Client: My target is a RelE/ParE family toxin from Nitrobacteraceae: MQLRYSRYVRSDLDTIWDTIAPHGVFTADAWLDKIEARFAQLLQFPYSAPIHSEIAANARALVVERWLVIYSVTSDSVDIIRVVDGARDLSRLDLPTD

My starting antibody Fv is: VH: EVQLVESGGGLVQPGGSLRLSCAASGFFIIMHTIHWVRQAPGKGLEWVASITPDEDETSYADSVKGRFTISADTSKNTAYLQMNSLRAEDTAVYYCARERYAGKYPKFDYWGQGTLVTVSS VL: DIQMTQSPSSLSASVGDRVTITCRASQSIGNNLAWYQQKPGKAPKLLIYSASILQSGVPSRFSGSRSGTDFTLTISSLQPEDFATYYCQQFDSSTGLKATFGQGTKVEIK

Predicted structure:
């Protein structure tokens, strides 16, 4: 089981960092480490977070405090689709075409 | 915890080849930049090469261009340095280091303990 | 390419001394400079990045500053564990993933 990232994830993590960093660069770095560590949990337990078909077919969302990790599971991968603020309007979220 | 572990060093004759490995744990290399930095005995640090796997980007120091190739296998969470046409001046401890992707401020925040490459006849 | 000129190459100091090490960039690099400490037989350890931001877990006696293309690492009161070699490093994100280290400064017991 391998980890894959959509083209949006790098920019999503930059946005999260930029949001936190005014309150402390160490805090921002620590939160990004915490979010990335939760990806390891998804590799071990890929179906542990609930399905959110309102986002996309077969999409799942893991809550990490105030953020959502939107992902899907294939036969051999956990695909991280988006990492966004949980208060964001998910209906306007850009998703990869595949 | 974040770790980088280098392996594959050893004694090799001039003109020979070695492949170094940098096994990562505690983070996923797909989003980060992995660097190779070497240090000849009694000398300073010299940057060698870098790879950002998700953007398929590599870079090399002039001293190794055409002889060394950096690569990554994101499914094994491991970066590699293929070293060909080795010379005596390539003798060094080779470190791998992580450049943290997010955080906007470039830094090498984690380093491996290094692997020794000796090029001698 | 960008060259980093680090000075002095070595210095002798006593515990409690204030130590100052400088690096000069051959052209403007903004704040894209880091400082590392290395002890014999060990990997380098990050002290400061972005010229002046202290890495988590690094003692507050370490500080960094910038004036134009001149960068300074200061140890306000040298401790026994601070005897080591120090390197500056620039990042050249404008032309790819290249980096350059200074030549190093060895801090020795007086």
């Amino acid at each position: 089981m391998q980890l894959r990232y959509s083209r949006y994830v790098r920019s999503d993590l930059d946005t999260i960092w930029d949001t936190i960093a005014p309150h402390g660069v160490f805090t921002a770095d620590a939160w990004l480490d915490k979010i990335e560590a939760r990806f390891a949990q998804l590799l071990q337990f890929p179906y542990s977070a609930p399905i959110h078909s309102e986002i996309a077919a077969n999409a799942r969302a893991l809550v990490v405090e105030r953020w959502l990790v939107i992902y899907s599971v294939t036969s051999d991968s956990v695909d991280i689709i988006r990492v966004v603020d949980g208060a964001r309007d998910l209906s306007r979220l850009d998703l990869p075409t595949d | 915890e974040v770790q980088l572990v280098e392996s594959g060093g050893g004694l090799v004759q001039p003109g020979g080849s070695l492949r170094l490995s940098c096994a990562a744990s505690g983070f996923f290399i797909i989003m980060h930049t992995i660097h190779w930095v070497r240090q000849a005995p009694g000398k300073g640090l010299e940057w060698v090469a870098s790879i950002t796997p998700d953007e398929d980007e590599t870079s090399y120091a002039d001293s190794v261009k055409g002889r060394f190739t950096i690569s990554a296998d994101t499914s094994k969470n491991t970066a590699y340095l293929q070293m060909n046409s080795l010379r005596a001046e390539d003798t060094a401890v080779y470190y791998c280091a992580r450049e943290r992707y997010a955080g906007k401020y470039p830094k090498f925040d984690y380093w491996g303990q290094g692997t020794l490459v000796t090029v001698s006849s | 390419d960008i060259q980093m000129t680090q000075s002095p190459s070595s210095l002798s100091a006593s515990v409690g001394d204030r130590v100052t090490i400088t690096c000069r960039a051959s052209q403007s690099i903004g704040n894209n400079l880091a400082w590392y400490q290395q002890k014999p037989g060990k990997a380098p350890k990050l002290l400061i990045y972005s010229a002046s931001i202290l890495q988590s877990g690094v003692p507050s006696r370490f500080s960094g500053s910038r004036s134009g293309t001149d960068f300074t690492l200061t140890i306000s009161s040298l401790q026994p564990e601070d005897f080591a070699t120090y390197y500056c490093q620039q990042f050249d994100s404008s032309t790819g993933l290249k980096a350059t280290f200074g030549q190093g400064t060895k801090v020795e017991i007086k």

Where is the site?

Consultant: It is mostly helical, with hydrophobic patches around F39 and L13, a basic R10, and acidic D14, D29, D33 and E36. Binder residues carry VH or VL; the rest are the target's. Numbering is sequential along each chain. All structures and outcomes here are computed, not measured.

Client: Round 1 is VH F27R + VH F28Y + VL L54F. VH F28 nestles against L3, E36, F39, A40 and L43; the others graze E36 and F26. Better or worse?

Consultant: Far worse; predicted binding drops, with no reliable pose. The added hydroxyl may suit that greasy patch poorly.

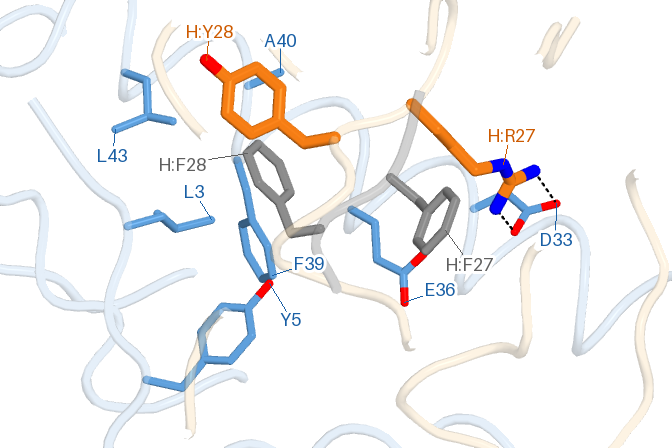
VH F28Y + VH F27R near L3, E36 and F39, with old side chains gray, new ones orange and target residues blue. The close-ups each come from a single predicted structure, whose polar contacts are dashed; a bond that most other predictions lack is treated as absent in the text.

Client: Round 2 is VH I30F + VH H32Y + VH A102S, replacing contacts with Y5, E36 and L32, respectively. Is binding lost?

Consultant: No, predicted binding is gained, making this the running best. As the pose shifts, VH F30 spans Y5, V9, R10 and L13, VH Y32 hydrogen-bonds and leans against E36, and VH S102 meets W17. The larger rings probably bury more surface.

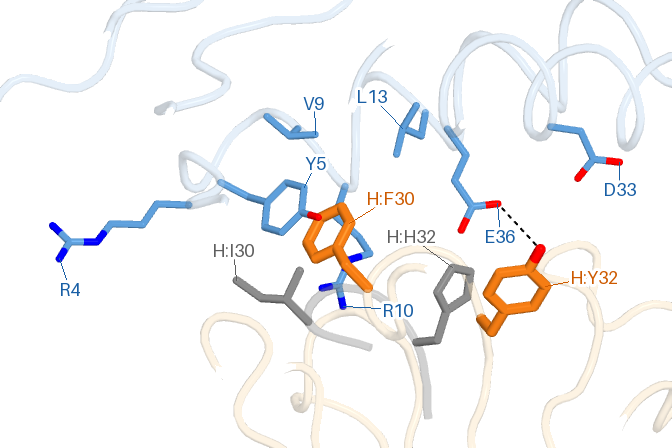
VH I30F + VH H32Y near Y5, L13 and E36.

Client: Round 3 is VH F30N + VH K107R + VL N31D. Only the phenylalanine has steady contacts, from Y5 to L13. How does affinity change?

Consultant: Predicted affinity falls. VH N30 hydrogen-bonds to L3's backbone and VH R107 pairs with D29, apparently too little to replace the ring.

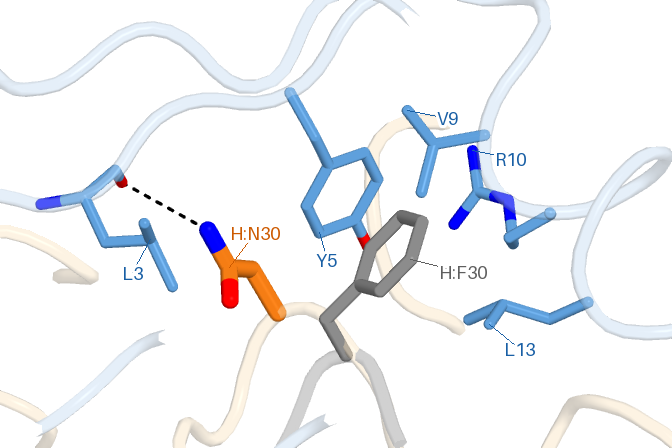
VH F30N near L3, Y5 and L13.

Client: Round 4 is VH F30N + VH T52I + VL G30S, replacing that ring and two residues without steady contacts. Stickier?

Consultant: No, predicted less sticky. VH N30 again misses V9 and L13, while VH I52 grazes R10. Two declines sharing one swap suggest the ring matters.

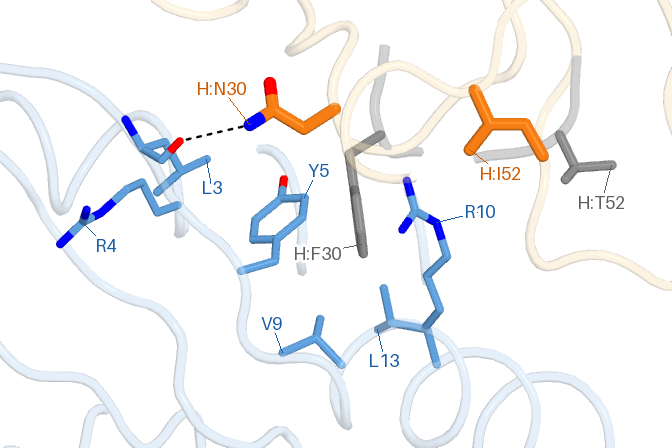
VH F30N + VH T52I near Y5 and R10.

Client: Round 5 is VH Y32F + VH D54E + VH R100Y. The originals hydrogen-bond to E36, touch R10 and salt-bridge D33, respectively. Better or worse than the running best?

Consultant: Far worse; modelled binding drops and no dependable pose emerges. Removing two polar partners of the acidic helix may be responsible.

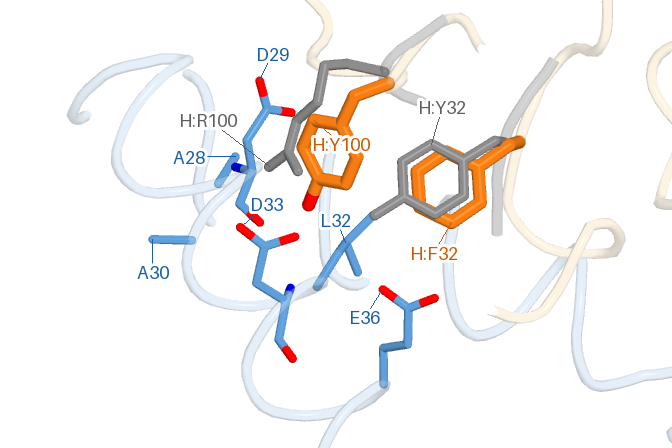
VH R100Y + VH Y32F, laid onto the earlier pose, near D33 and E36.

Client: Round 6 is VH P53Y + VH Y101D + VL Y49I. The proline contacts R10, VH Y101 touches R10, D14 and L32, and VL Y49 meets F26. Is binding lost?

Consultant: Yes, predicted binding declines sharply. VH D101 loses steady contact, while the other two keep their partners. An acid may be unwelcome near D14.

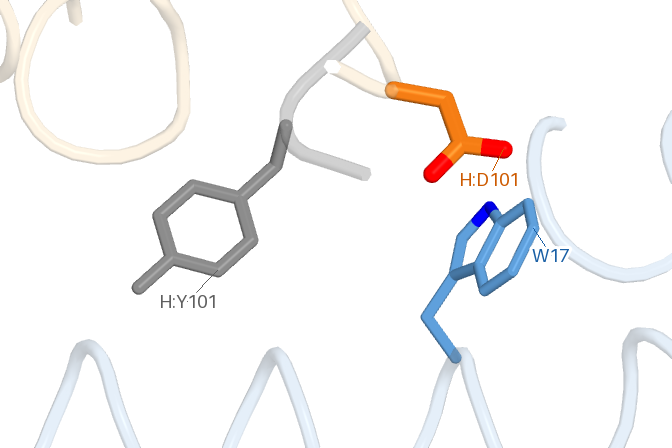
VH Y101D near W17, with the old binder laid onto the new pose.

Client: Round 7 is VH F28N + VH P53D + VH Y105M. The originals contact the F39 patch, R10, and V25 with D29. What happens to affinity?

Consultant: Predicted affinity falls steeply. VH D53 salt-bridges R10 and VH M105 touches W17 and V25, but VH N28 turns toward Y5. Vacating the hydrophobic patch probably outweighs any gains.

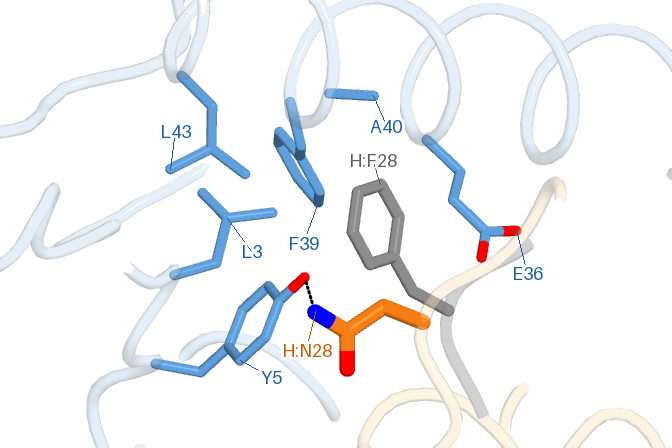
VH F28N near Y5, F39 and L43.

Client: Round 8 is VH F27V + VH M31L + VH Y32R. All three originals border E36, and the methionine also reaches L13 and L32. Stickier?

Consultant: No, predicted far less sticky, although VH R32 salt-bridges D33 and E36. VH L31 moves to Y5, and VH F30 loses V9, R10 and L13. Charge pairing seemingly cannot repay the disturbed packing.

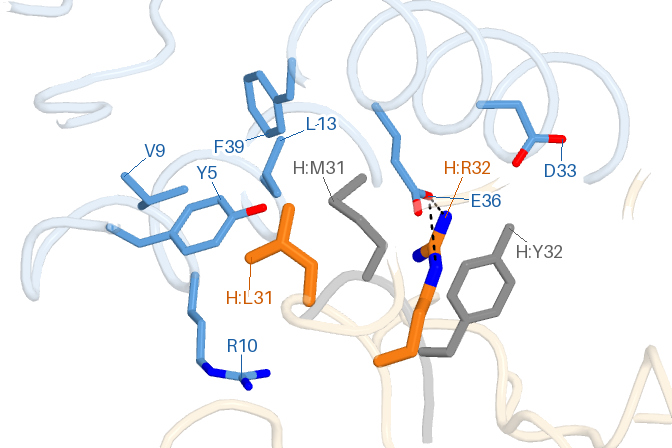
VH M31L + VH Y32R near Y5, D33 and E36.

Client: Round 9 is VH F28Y + VH F30L + VH Y32S, changing the rings against F39, Y5 and E36. Is it a better or worse variant to order?

Consultant: Far worse; computed binding drops, leaving no trustworthy pose. These rings plausibly anchor the loop together.

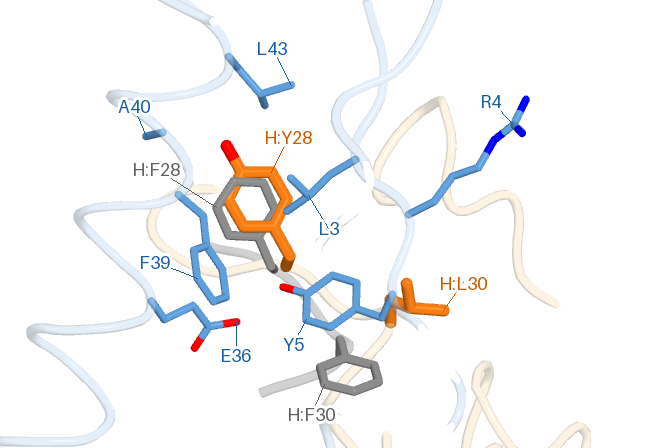
VH F28Y + VH F30L near Y5 and F39.

Client: Round 10 is VH F28D + VH R100K + VH Y101H, where the originals engage the F39 patch, D33 and D14. Is binding lost?

Consultant: Yes, predicted binding declines greatly, without a credible pose. A carboxylate amid hydrophobic residues and beside E36 is my main suspect.

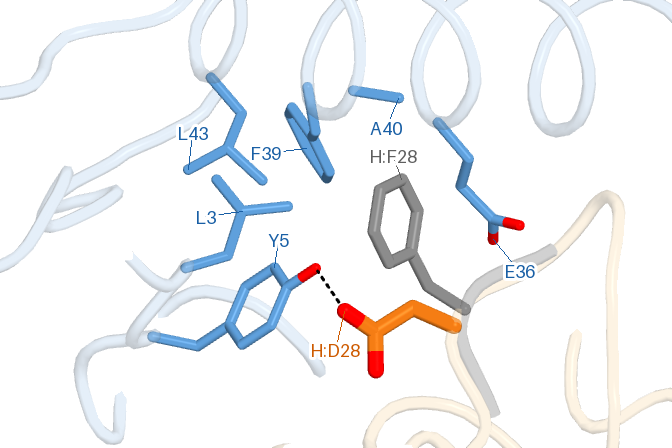
VH F28D near L3, E36 and F39.

Client: Round 11 is VH Y105W + VL Y49L + VL I53P. VH Y105 touches V25 and hydrogen-bonds to D29; both VL residues rest against F26. Describe the affinity change.

Consultant: Predicted affinity falls. VH W105 lies against W17 instead, and both VL positions leave F26. Either that loss or the missing D29 bond could matter.

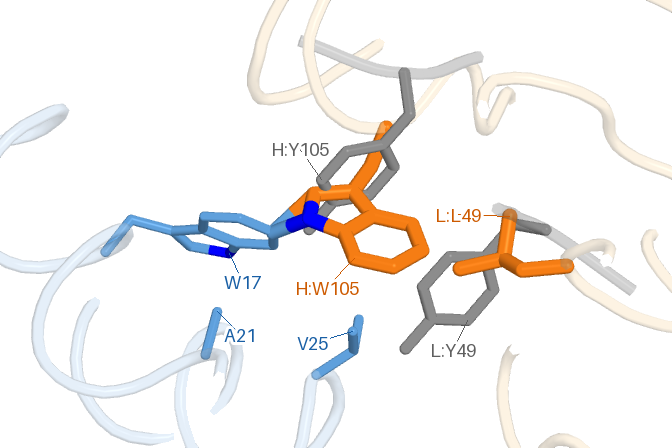
VH Y105W + VL Y49L near W17 and V25, with the old binder laid onto the new pose.

Client: Round 12 is VH E55D + VH Y101T + VH S102V. The glutamate grazes R10, the tyrosine contacts R10, D14 and L32, and the serine meets W17. Stickier?

Consultant: Yes, predicted stickier, so this becomes the running best. In a shifted pose, VH D55 salt-bridges R10, VH T101 only brushes it, and VH V102 covers L13, D14 and L32. Valine may take over the tyrosine's packing role.

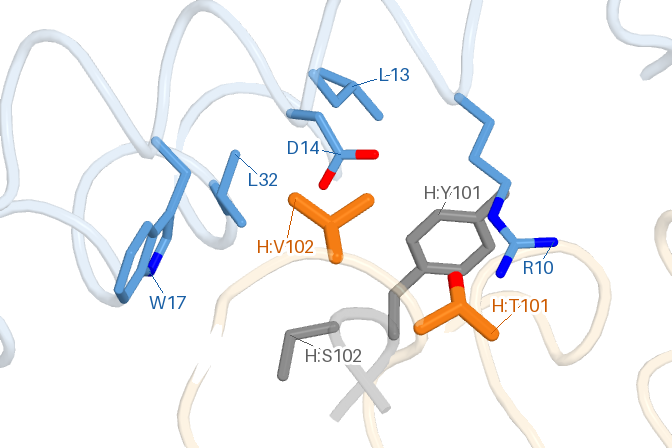
VH S102V + VH Y101T near L13, D14 and L32, with the old binder laid onto the new pose.

Client: Round 13 is VH T101A + VH G103A + VL I53L. The threonine brushes R10, the glycine's backbone hydrogen-bonds to D14, and the isoleucine touches F26. Better or worse?

Consultant: Neither; predicted binding is about the same, and the running best stands. VH A103 gains W17, perhaps offsetting the lost D14 bond and F26 contact.

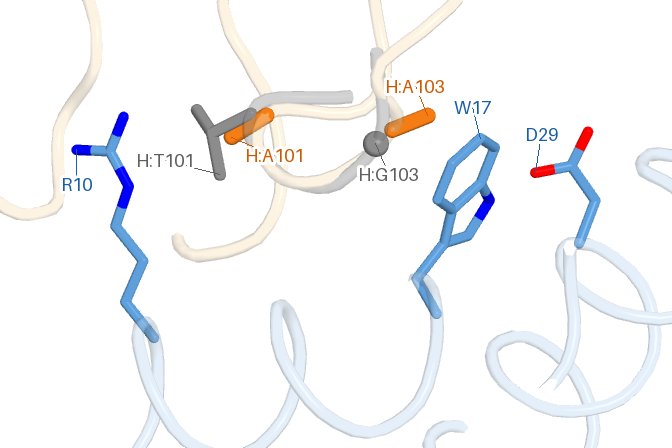
VH G103A + VH T101A near R10 and W17.

Client: Round 14 is VH F27N + VH T52I + VH Y105R. The first two skim E36 and R10; the tyrosine lies against W17 and V25. Is binding lost?

Consultant: No, predicted binding is gained, giving a new running best. VH R105 keeps V25 and salt-bridges D29, VH I52 presses against R10, and VH N27 stays peripheral. Charge matching and closer packing may both contribute.

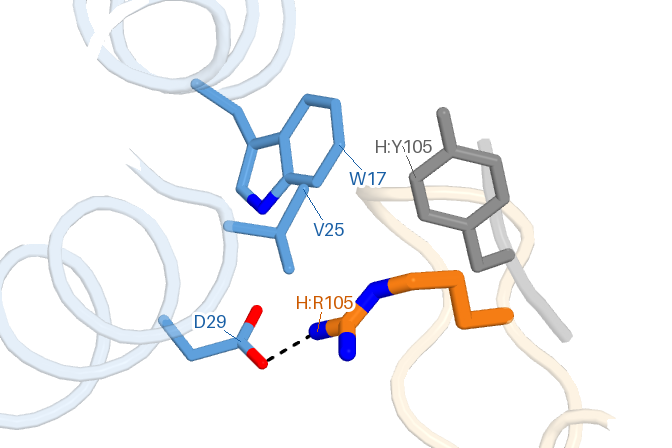
VH Y105R near W17, V25 and D29.

Client: Round 15 is VH N27L + VH Y32F + VH P53K. The asparagine skims E36, the tyrosine hydrogen-bonds to it, and the proline's backbone bonds to R10. How does affinity respond?

Consultant: Predicted affinity falls sharply. VH F32 touches E36 without the hydrogen bond, and VH K53 disengages. The missing hydroxyl and a positive charge near R10 are both plausible causes.

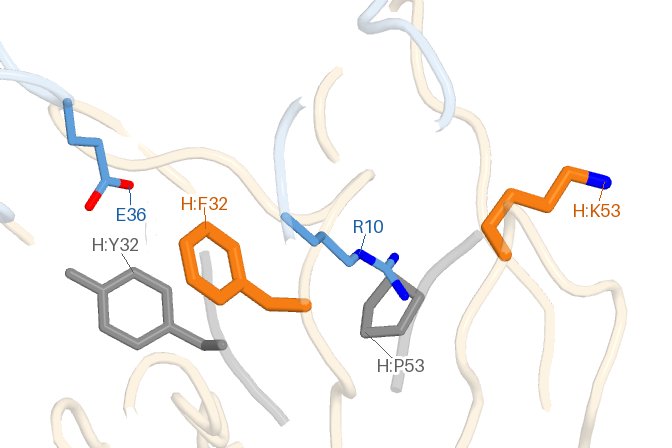
VH Y32F + VH P53K near R10 and E36.

Client: Which design is best overall?

Consultant: The one combining rounds 2, 12 and 14, confidently modelled and predicted to bind far better than the start: VH: EVQLVESGGGLVQPGGSLRLSCAASGNFIFMYTIHWVRQAPGKGLEWVASIIPDDDETSYADSVKGRFTISADTSKNTAYLQMNSLRAEDTAVYYCARERTVGKRPKFDYWGQGTLVTVSS VL: DIQMTQSPSSLSASVGDRVTITCRASQSIGNNLAWYQQKPGKAPKLLIYSASILQSGVPSRFSGSRSGTDFTLTISSLQPEDFATYYCQQFDSSTGLKATFGQGTKVEIK

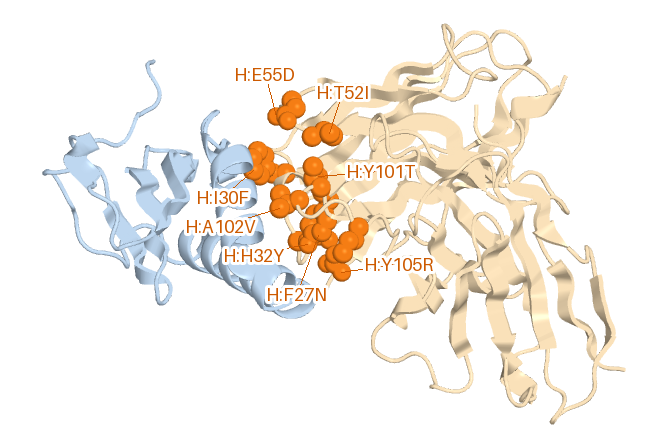
The final complex, with the target pale blue, the binder pale orange and side chains changed from the start as orange spheres.

Client: What does this target want from a binder?

Consultant: The swaps come in groups, so individual roles are inferred. The predictions favor a hydrophobic center: VH F28 on the F39 patch, VH F30 across Y5, V9 and R10, and VH M31 and VH V102 against L13.

Around it, they favor matched polar groups. The VH Y32 hydroxyl meets E36, while the positive VH R100 and VH R105 pair with D33 and D29. R10 takes an acid at VH 55, supported by VH I52 packing and the VH P53 backbone. VH 101 tolerates small neutral side chains.

They argue against replacing VH F28, even with tyrosine, shrinking VH F30, or removing the VH Y32 hydroxyl. They also disfavor like charges near the target's own, such as an acid at VH 101 or a lysine at VH 53.